The target is a DUF448 domain-containing protein from Nocardiaceae: MAAVEWTQAQRESSASLRAARVKSRSEPMRTCIGCRERELTVELLRIVAQETVVVPDPRHRLPGRGAWLHPASSCLSQAVRRRAFGRALRVSGHLDISALEHYVENRHEHS

The starting antibody Fv, with heavy (HC) and light (LC) chains each numbered sequentially, is: VH: QVQLVQSGAEVKKPGASVKVSCKASGYTINFYELHWVRQAPGQGLEWIGYIIDVVDLIYYNQKFKNRVTMTRDTSTSTAYMELSRLRSEDTAVYYCARDSGSYTVSSGGKYIWGQGTTLTVSS VL: DIQMTQSPSSLSASVGDRVTITCKASQSIYKNLKDRLNWYQQKPGKAPKLLIYAASTLQSGVPSRFSGSGSGTDFTLTISPVQAEDFATYYCQQTRSLPYTFGAGTKLELK

Here is the predicted structure of the unmutated complex.
Amino acid sequence: MAAVEWTQAQRESSASLRAARVKSRSEPMRTCIGCRERELTVELLRIVAQETVVVPDPRHRLPGRGAWLHPASSCLSQAVRRRAFGRALRVSGHLDISALEHYVENRHEHS
Amino acid sequence: QVQLVQSGAEVKKPGASVKVSCKASGYTINFYELHWVRQAPGQGLEWIGYIIDVVDLIYYNQKFKNRVTMTRDTSTSTAYMELSRLRSEDTAVYYCARDSGSYTVSSGGKYIWGQGTTLTVSS
Amino acid sequence: DIQMTQSPSSLSASVGDRVTITCKASQSIYKNLKDRLNWYQQKPGKAPKLLIYAASTLQSGVPSRFSGSGSGTDFTLTISPVQAEDFATYYCQQTRSLPYTFGAGTKLELK
Repeated sequence: MAAVEWTQAQRESSASLRAARVKSRSEPMRTCIGCRERELTVELLRIVAQETVVVPDPRHRLPGRGAWLHPASSCLSQAVRRRAFGRALRVSGHLDISALEHYVENRHEHS
Repeated sequence: QVQLVQSGAEVKKPGASVKVSCKASGYTINFYELHWVRQAPGQGLEWIGYIIDVVDLIYYNQKFKNRVTMTRDTSTSTAYMELSRLRSEDTAVYYCARDSGSYTVSSGGKYIWGQGTTLTVSS
Repeated sequence: DIQMTQSPSSLSASVGDRVTITCKASQSIYKNLKDRLNWYQQKPGKAPKLLIYAASTLQSGVPSRFSGSGSGTDFTLTISPVQAEDFATYYCQQTRSLPYTFGAGTKLELK
């Protein structure tokens, strides 16, 4: 799925920019902390701890150690049950996941 | 101690705009979901929308589409809701509320409401 | 939009009574392992106060005489025994789908 199967936006906005540059044959991969499966980074949501809150970082703008989660309620629930946030983000203590949950559940309903 | 303190009562004429403020203390407002809700005199509650600033996520209930704008100023820990082209039926108490519900095993959610801002729209 | 129908619109009770208030959603509000229903109490001139979230989970600091039950579309708030401070208006709210919507309210009055 290399160059031909790039996302529509990438292909169109980059206008076949792809030079003859030969790169790694694999896409960046990360492990979802909910289901523990490896996944293409484009399929995952980066999350970061800020204060006592787990904050979604879909644009990869926030500083600090990140973790990765499928943006799906099932993987969010699994991460909660496994108590994965503290371990993955290397933060001790209570973490509030309210904003993350609502982002995952409601992100497709905005105009 | 987490608090939401809202601006004072407003009296406006039809066609004007109002901007209600909601100042947070005890937390950083851009990491949490902030909701706006209104209640007309003697009526039930009506959800206006929410903002999660850190991810540029804003939803306006379509009933208020094109008339409501939610913003915030992190330097003053203050959120704002502006409602334009006011009508008499916009007379209500307007509340801001923080949604801090959590699915962690150690907490129930914290849902904190401002004291309300009364808006009267009359000729 | 999901419509929330509360009943009754008002009821009278004495201190010590068991009271039930019902809330019916126009479609299932179950999502990602939780029924997305909140219950609020509101006294005149005051902001609403969250009593119960996720249909049956008691908010911190709320007395155990309040309980929530039900699933899918049919939900019940129970107050037993009713105390003097419980005379107020009660609202349900769904948070399954945007826009979030409230029931019309149930006024609990002293008999």

Every structure and outcome here comes from computational prediction, not from an assay.

The first design combines HC Y103N with LC N32Y. HC Tyr103 lies against target Val80, Ile97 and Glu101, hydrogen-bonding to the last, while LC Asn32 hydrogen-bonds to target Ser77. The pair is a predicted improvement on the start and becomes the reference. HC Asn103 makes no lasting contact, but LC Tyr32 spreads over target Leu76, Ser77, Glu101 and Glu105 and hydrogen-bonds to Glu105. The new ring plausibly repays the loss of the old one, though neither mutation is tested alone.

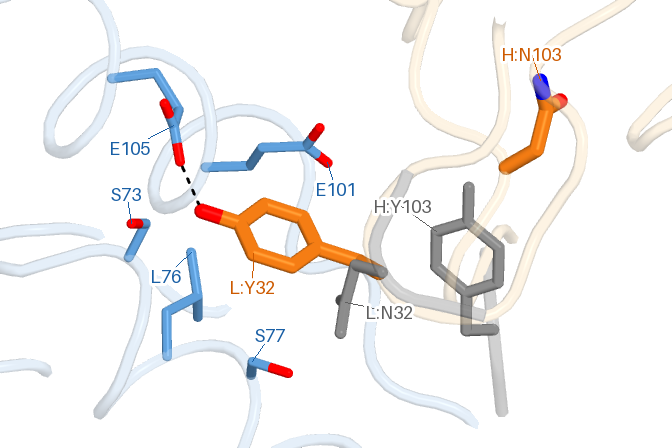
LC N32Y and HC Y103N near target Ser77, Glu101 and Glu105, with the old binder laid onto the new pose, old side chains gray, new ones orange and target residues blue. Throughout, dashed lines are the polar contacts of just the one model drawn; the text follows the consensus of the predictions, so the two can differ.

Next come HC F31K and LC L98R. HC Phe31 covers target Gln50, Glu51, Val53 and Val55, and LC Leu98 touches target Asn106. Predicted binding is flat, so the reference stays. In a shifted pose, HC Lys31 forms a salt bridge with target Glu51, and LC Arg98 with target Glu105 and Glu109. The charge pairs may only just compensate for the nonpolar packing they replace.

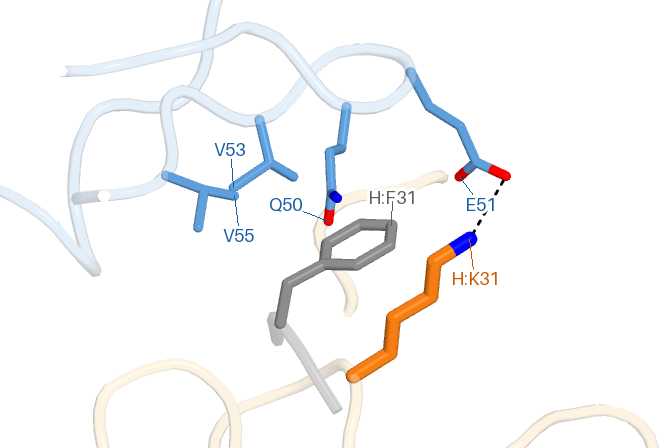
HC F31K beside target Gln50, Glu51, Val53 and Val55.

HC V55E changes a CDR-H2 valine that nestles against target Pro56, Pro58 and Tyr103. The computed verdict is strongly unfavorable, and the mutation is dropped. The antibody can no longer be placed reliably. A carboxylate probably pays too much to shed its water among these rings.

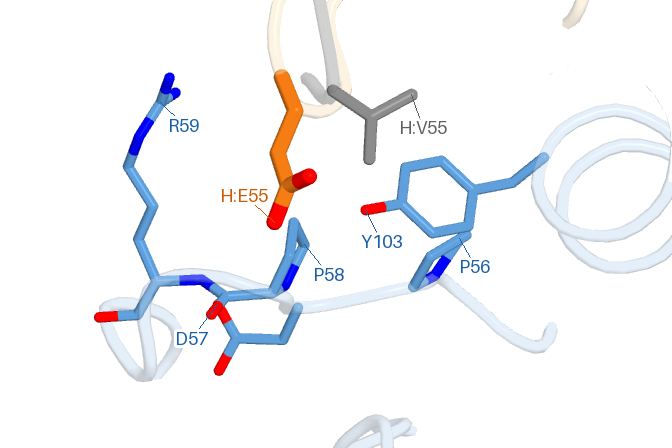
HC V55E laid onto the earlier pose, near target Pro56, Asp57, Pro58, Arg59 and Tyr103.

In HC D56E/S102D/K110I, the original Asp56 forms a salt bridge with target Arg59, Ser102 grazes target Ser98 and Glu101, and Lys110 has no stable contact. Computed binding is much weaker, and the reference stands. No dependable pose emerges, so contacts cannot show which mutation is responsible.

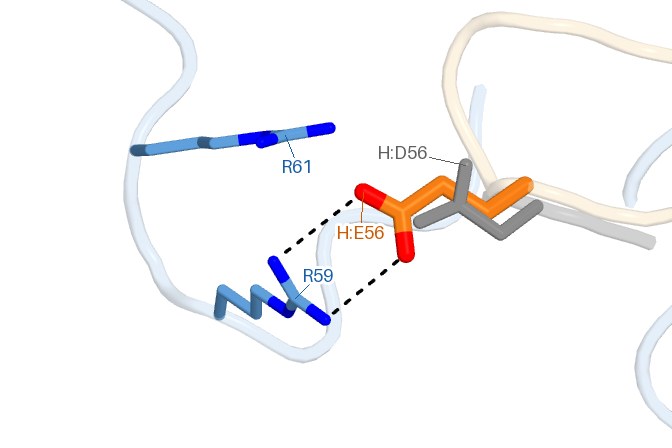
HC D56E with target Arg59 and Arg61.

HC E33Y/V55M alters the valine on the proline patch along with HC Glu33, which touches target Ser98, Ala99 and His102 and hydrogen-bonds to His102 and the Ala99 backbone. This design is a large predicted regression and is set aside. Its placement on the target is uncertain. Both replacements are bigger, so crowding at either site is possible.

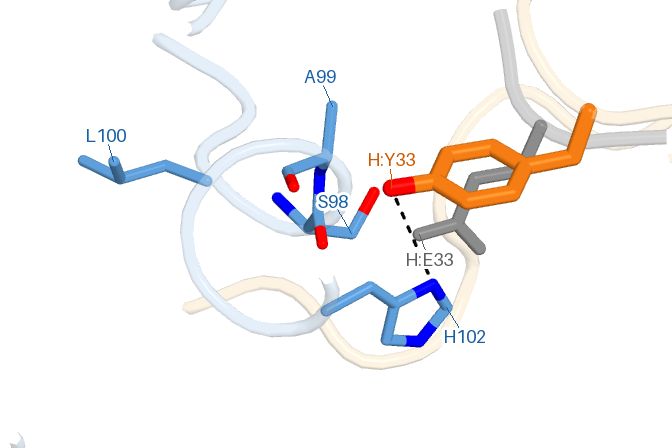
HC E33Y among target Ser98, Ala99, Leu100 and His102.

HC E33V alone replaces that same glutamate, with its hydrogen bonds to target Ala99 and His102. Predicted binding is up, and this becomes the reference. HC Val33 still rests on both residues. Elsewhere, HC Thr28 gains a hydrogen bond to target Glu51, and LC Lys31 loses its salt bridge to target Glu105. A compact nonpolar group seems to suit this spot better than a charge, whose hydrogen bonds may not cover the cost of burial.

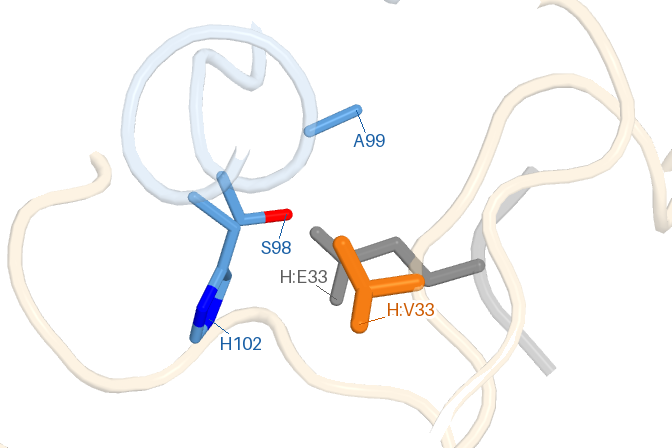
HC E33V beside target Ser98, Ala99 and His102.

HC D99P/K110L changes two CDR-H3 residues. Asp99 hydrogen-bonds to target His102 and, through its backbone, to target Ser98, while HC Lys110 has no regular partner. The modelled verdict is heavily unfavorable, leaving the reference in place. No convincing complex is predicted. Proline lacks both the carboxylate and a backbone NH and could distort the loop, although the leucine may contribute.

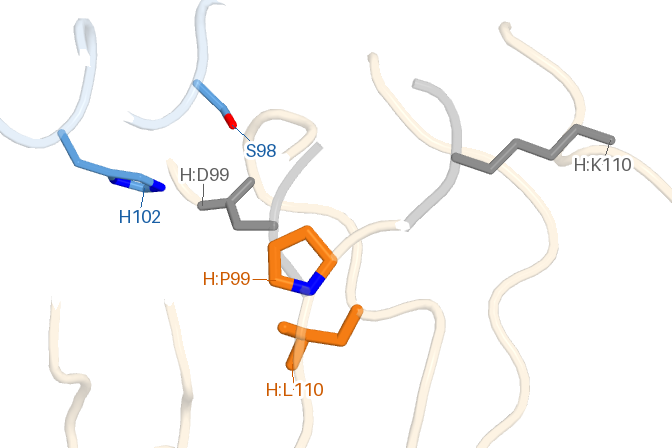
HC D99P/K110L with target Ser98 and His102.

LC L98N replaces a CDR-L3 leucine now lying against target Asn106 and Glu109. Computed binding is weaker, so the leucine stays. LC Asn98 hydrogen-bonds to target Asn106 and, by its backbone, to target Glu105. These bonds compete with water and are probably worth less than the leucine's packing, which the longer, charged arginine may have replaced more successfully.

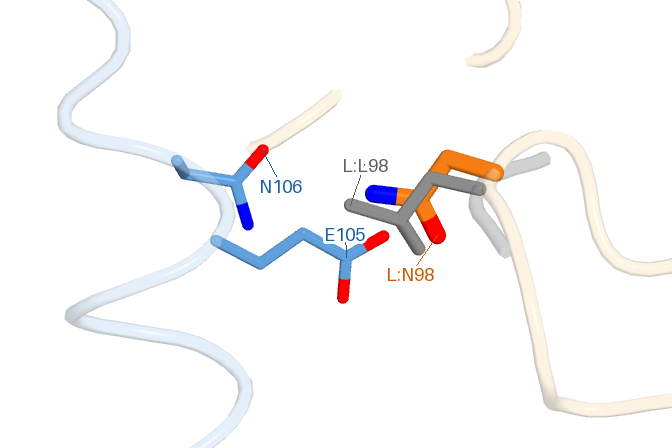
LC L98N near target Glu105 and Asn106, with the old binder laid onto the new pose.

HC S102R changes a serine with no persistent target contact in the reference. The prediction is a regression, and the mutation is not kept. HC Arg102 only brushes target Leu95 and Ile97. It finds no acidic partner, but the contacts do not clearly explain the loss.

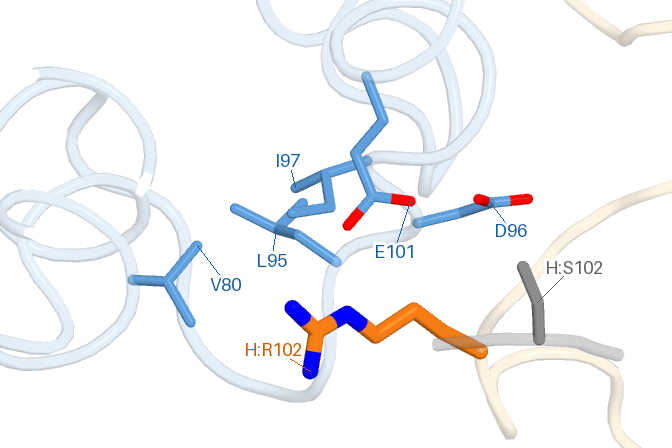
HC S102R near target Leu95, Asp96 and Ile97, with the old binder laid onto the new pose.

HC D99N/S107G alters the aspartate bonded to target Ser98 and His102 and a serine that skims target His94. Predicted binding is down, and the reference holds. HC Asn99 loses both hydrogen bonds and only glances off target Asp96 and Ser98, while HC Gly107 behaves much like the serine. Since asparagine nearly matches aspartate in shape, the charge may matter, though glycine could also loosen the loop.

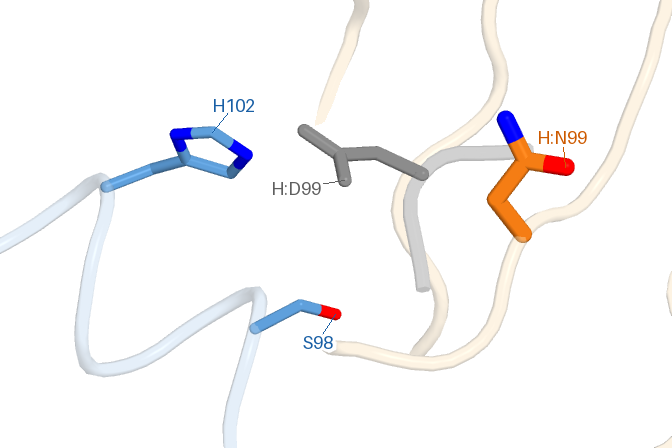
HC D99N beside target Ser98 and His102.

HC Y50E/D99T/S100H changes that aspartate again, with a serine in faint contact with target Asp96 and Ser98. The third residue, HC Tyr50, leans on target His102 and His110 and hydrogen-bonds to Asn106 and His110. The computed verdict is unfavorable, and the design is dropped. The pose moves: HC Glu50 bonds only to target His102, HC Thr99 scarcely reaches target Asp96, and HC His100 holds no contact. Losing the ring and the aspartate's bonds could both be costly.

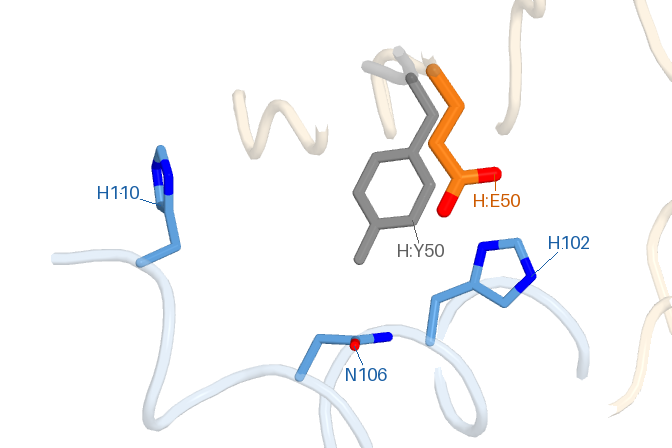
HC Y50E with target His102, Asn106 and His110.

HC V54M lengthens a side chain that sits on target Val55. Modelled binding is weaker, so valine is retained. Methionine reaches the same residue, but the antibody shifts, and HC Thr28 and Phe31 lose contacts with target Gln50, Glu51 and Val55. The extra length appears to displace CDR-H1.

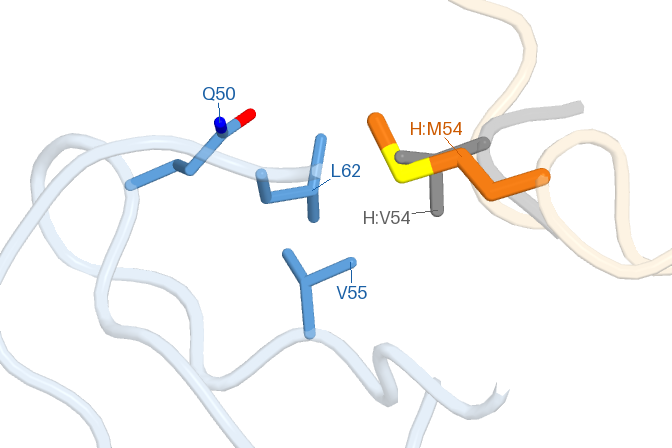
HC V54M near target Gln50, Val55 and Leu62.

HC V55F/V105N replaces the valine on target Pro56, Pro58 and Tyr103 and another whose backbone hydrogen-bonds to target His94. It is a predicted regression and is not carried forward. HC Phe55 only skirts the prolines, and HC Asn105 trades the hydrogen bond for slight contact with target Val80 and Arg83. The ring may be too bulky for the patch, but the two effects cannot be separated.

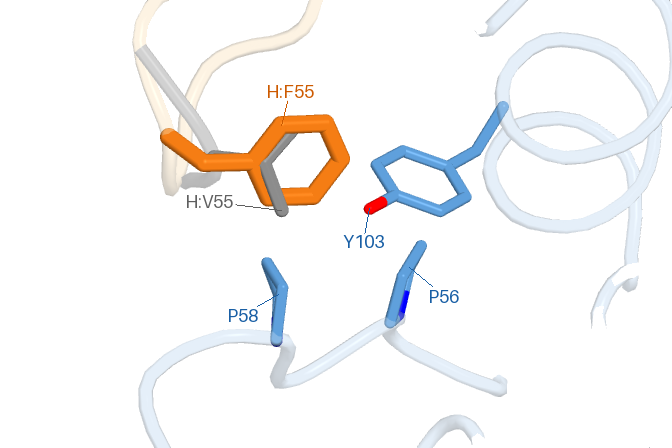
HC V55F beside target Pro56, Pro58 and Tyr103.

In HC S102E/V105L/S106I, the original Ser102 has no steady partner, while Val105 and Ser106 make backbone hydrogen bonds to target His94 and Leu95, respectively. Predicted binding is sharply up, making this the reference. The pose changes, with HC Leu105 settling on target Ser77 and Val80 and the backbones of HC Leu105 and Ile106 bonding to target Glu101. HC Glu102 stays unengaged. HC Ile52 and Val54 gain packing on target Tyr103 and Pro56, while LC Arg36 loses its salt bridge to target Glu101. A reseated CDR-H3 is the likely benefit, and the credit belongs to the set.

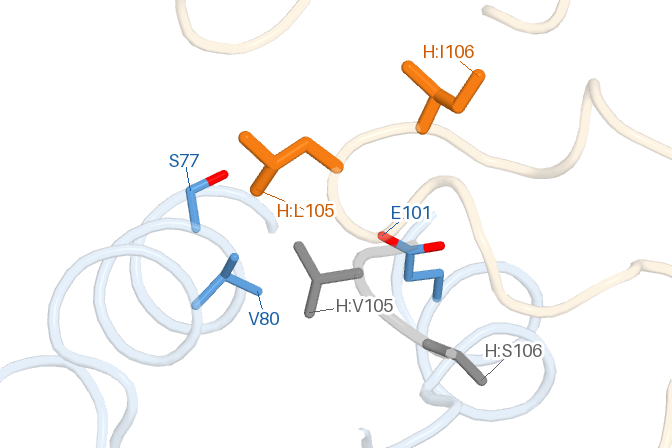
HC V105L/S106I near target Ser77, Val80 and Glu101, with the old binder laid onto the new pose.

HC D99V/I106G replaces the aspartate that touches target Ser98 and bonds to His102, and the isoleucine whose backbone bonds to target Glu101. Computed binding is far weaker, and the reference is unchanged. HC Gly106 keeps the backbone bond, but HC Val99 hardly meets the aspartate's partners. The missing carboxylate is a likely cause, perhaps compounded by a more flexible loop.

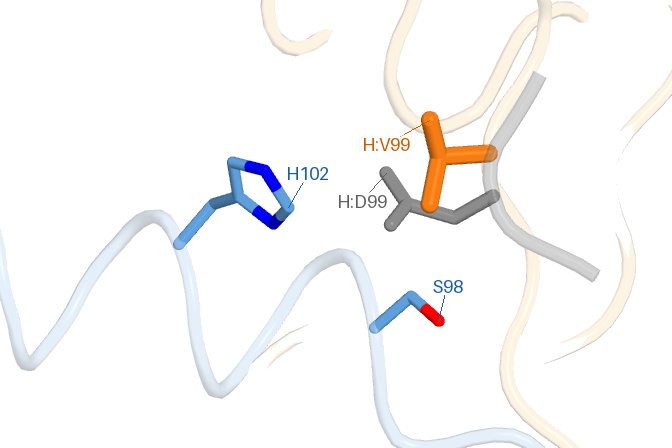
HC D99V with target Ser98 and His102.

The best design carries HC E33V/S102E/Y103N/V105L/S106I and LC N32Y, and is predicted to bind far better than the start, with a confidently modelled interface: VH: QVQLVQSGAEVKKPGASVKVSCKASGYTINFYVLHWVRQAPGQGLEWIGYIIDVVDLIYYNQKFKNRVTMTRDTSTSTAYMELSRLRSEDTAVYYCARDSGENTLISGGKYIWGQGTTLTVSS VL: DIQMTQSPSSLSASVGDRVTITCKASQSIYKYLKDRLNWYQQKPGKAPKLLIYAASTLQSGVPSRFSGSGSGTDFTLTISPVQAEDFATYYCQQTRSLPYTFGAGTKLELK

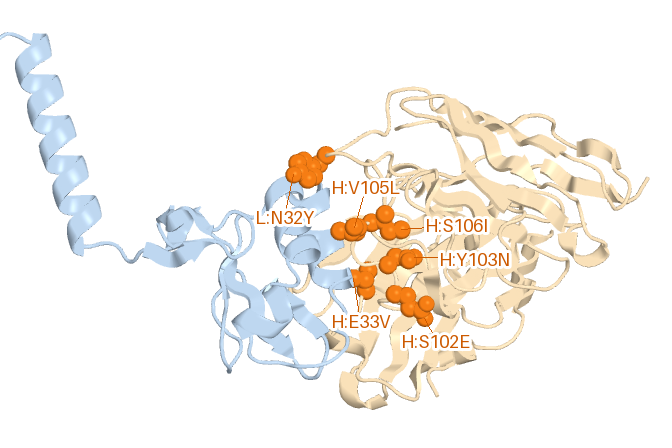
The whole final complex, with the target pale blue, the binder pale orange and side chains that differ from the start as orange spheres.

The predictions favor a binder that surrounds target His102 and its helix. That means a compact nonpolar residue at HC 33, tyrosines at HC 50 and LC 100, and aspartate at HC 99. Every design replacing that aspartate fares worse, though each carries other mutations. Further along the helix, LC Leu98 covers target Asn106 and Glu109, while LC Lys31 and Arg36 pair with target Glu105.

On one flank, the models prefer small hydrophobic side chains at HC 54 and 55 against target Val55, Pro56, Pro58 and Tyr103, with HC Phe31 over target Gln50, Glu51 and Val53. On the other, around target Ser77 and Val80, they favor LC Tyr32 and a CDR-H3 bearing Leu105 and Ile106, each supported as part of a combination. They argue against charge or added bulk at HC 55, extra length at HC 54, arginine at HC 102, and exchanging nonpolar packing for polar contacts at LC 98, which brings no predicted gain in either design that tries it.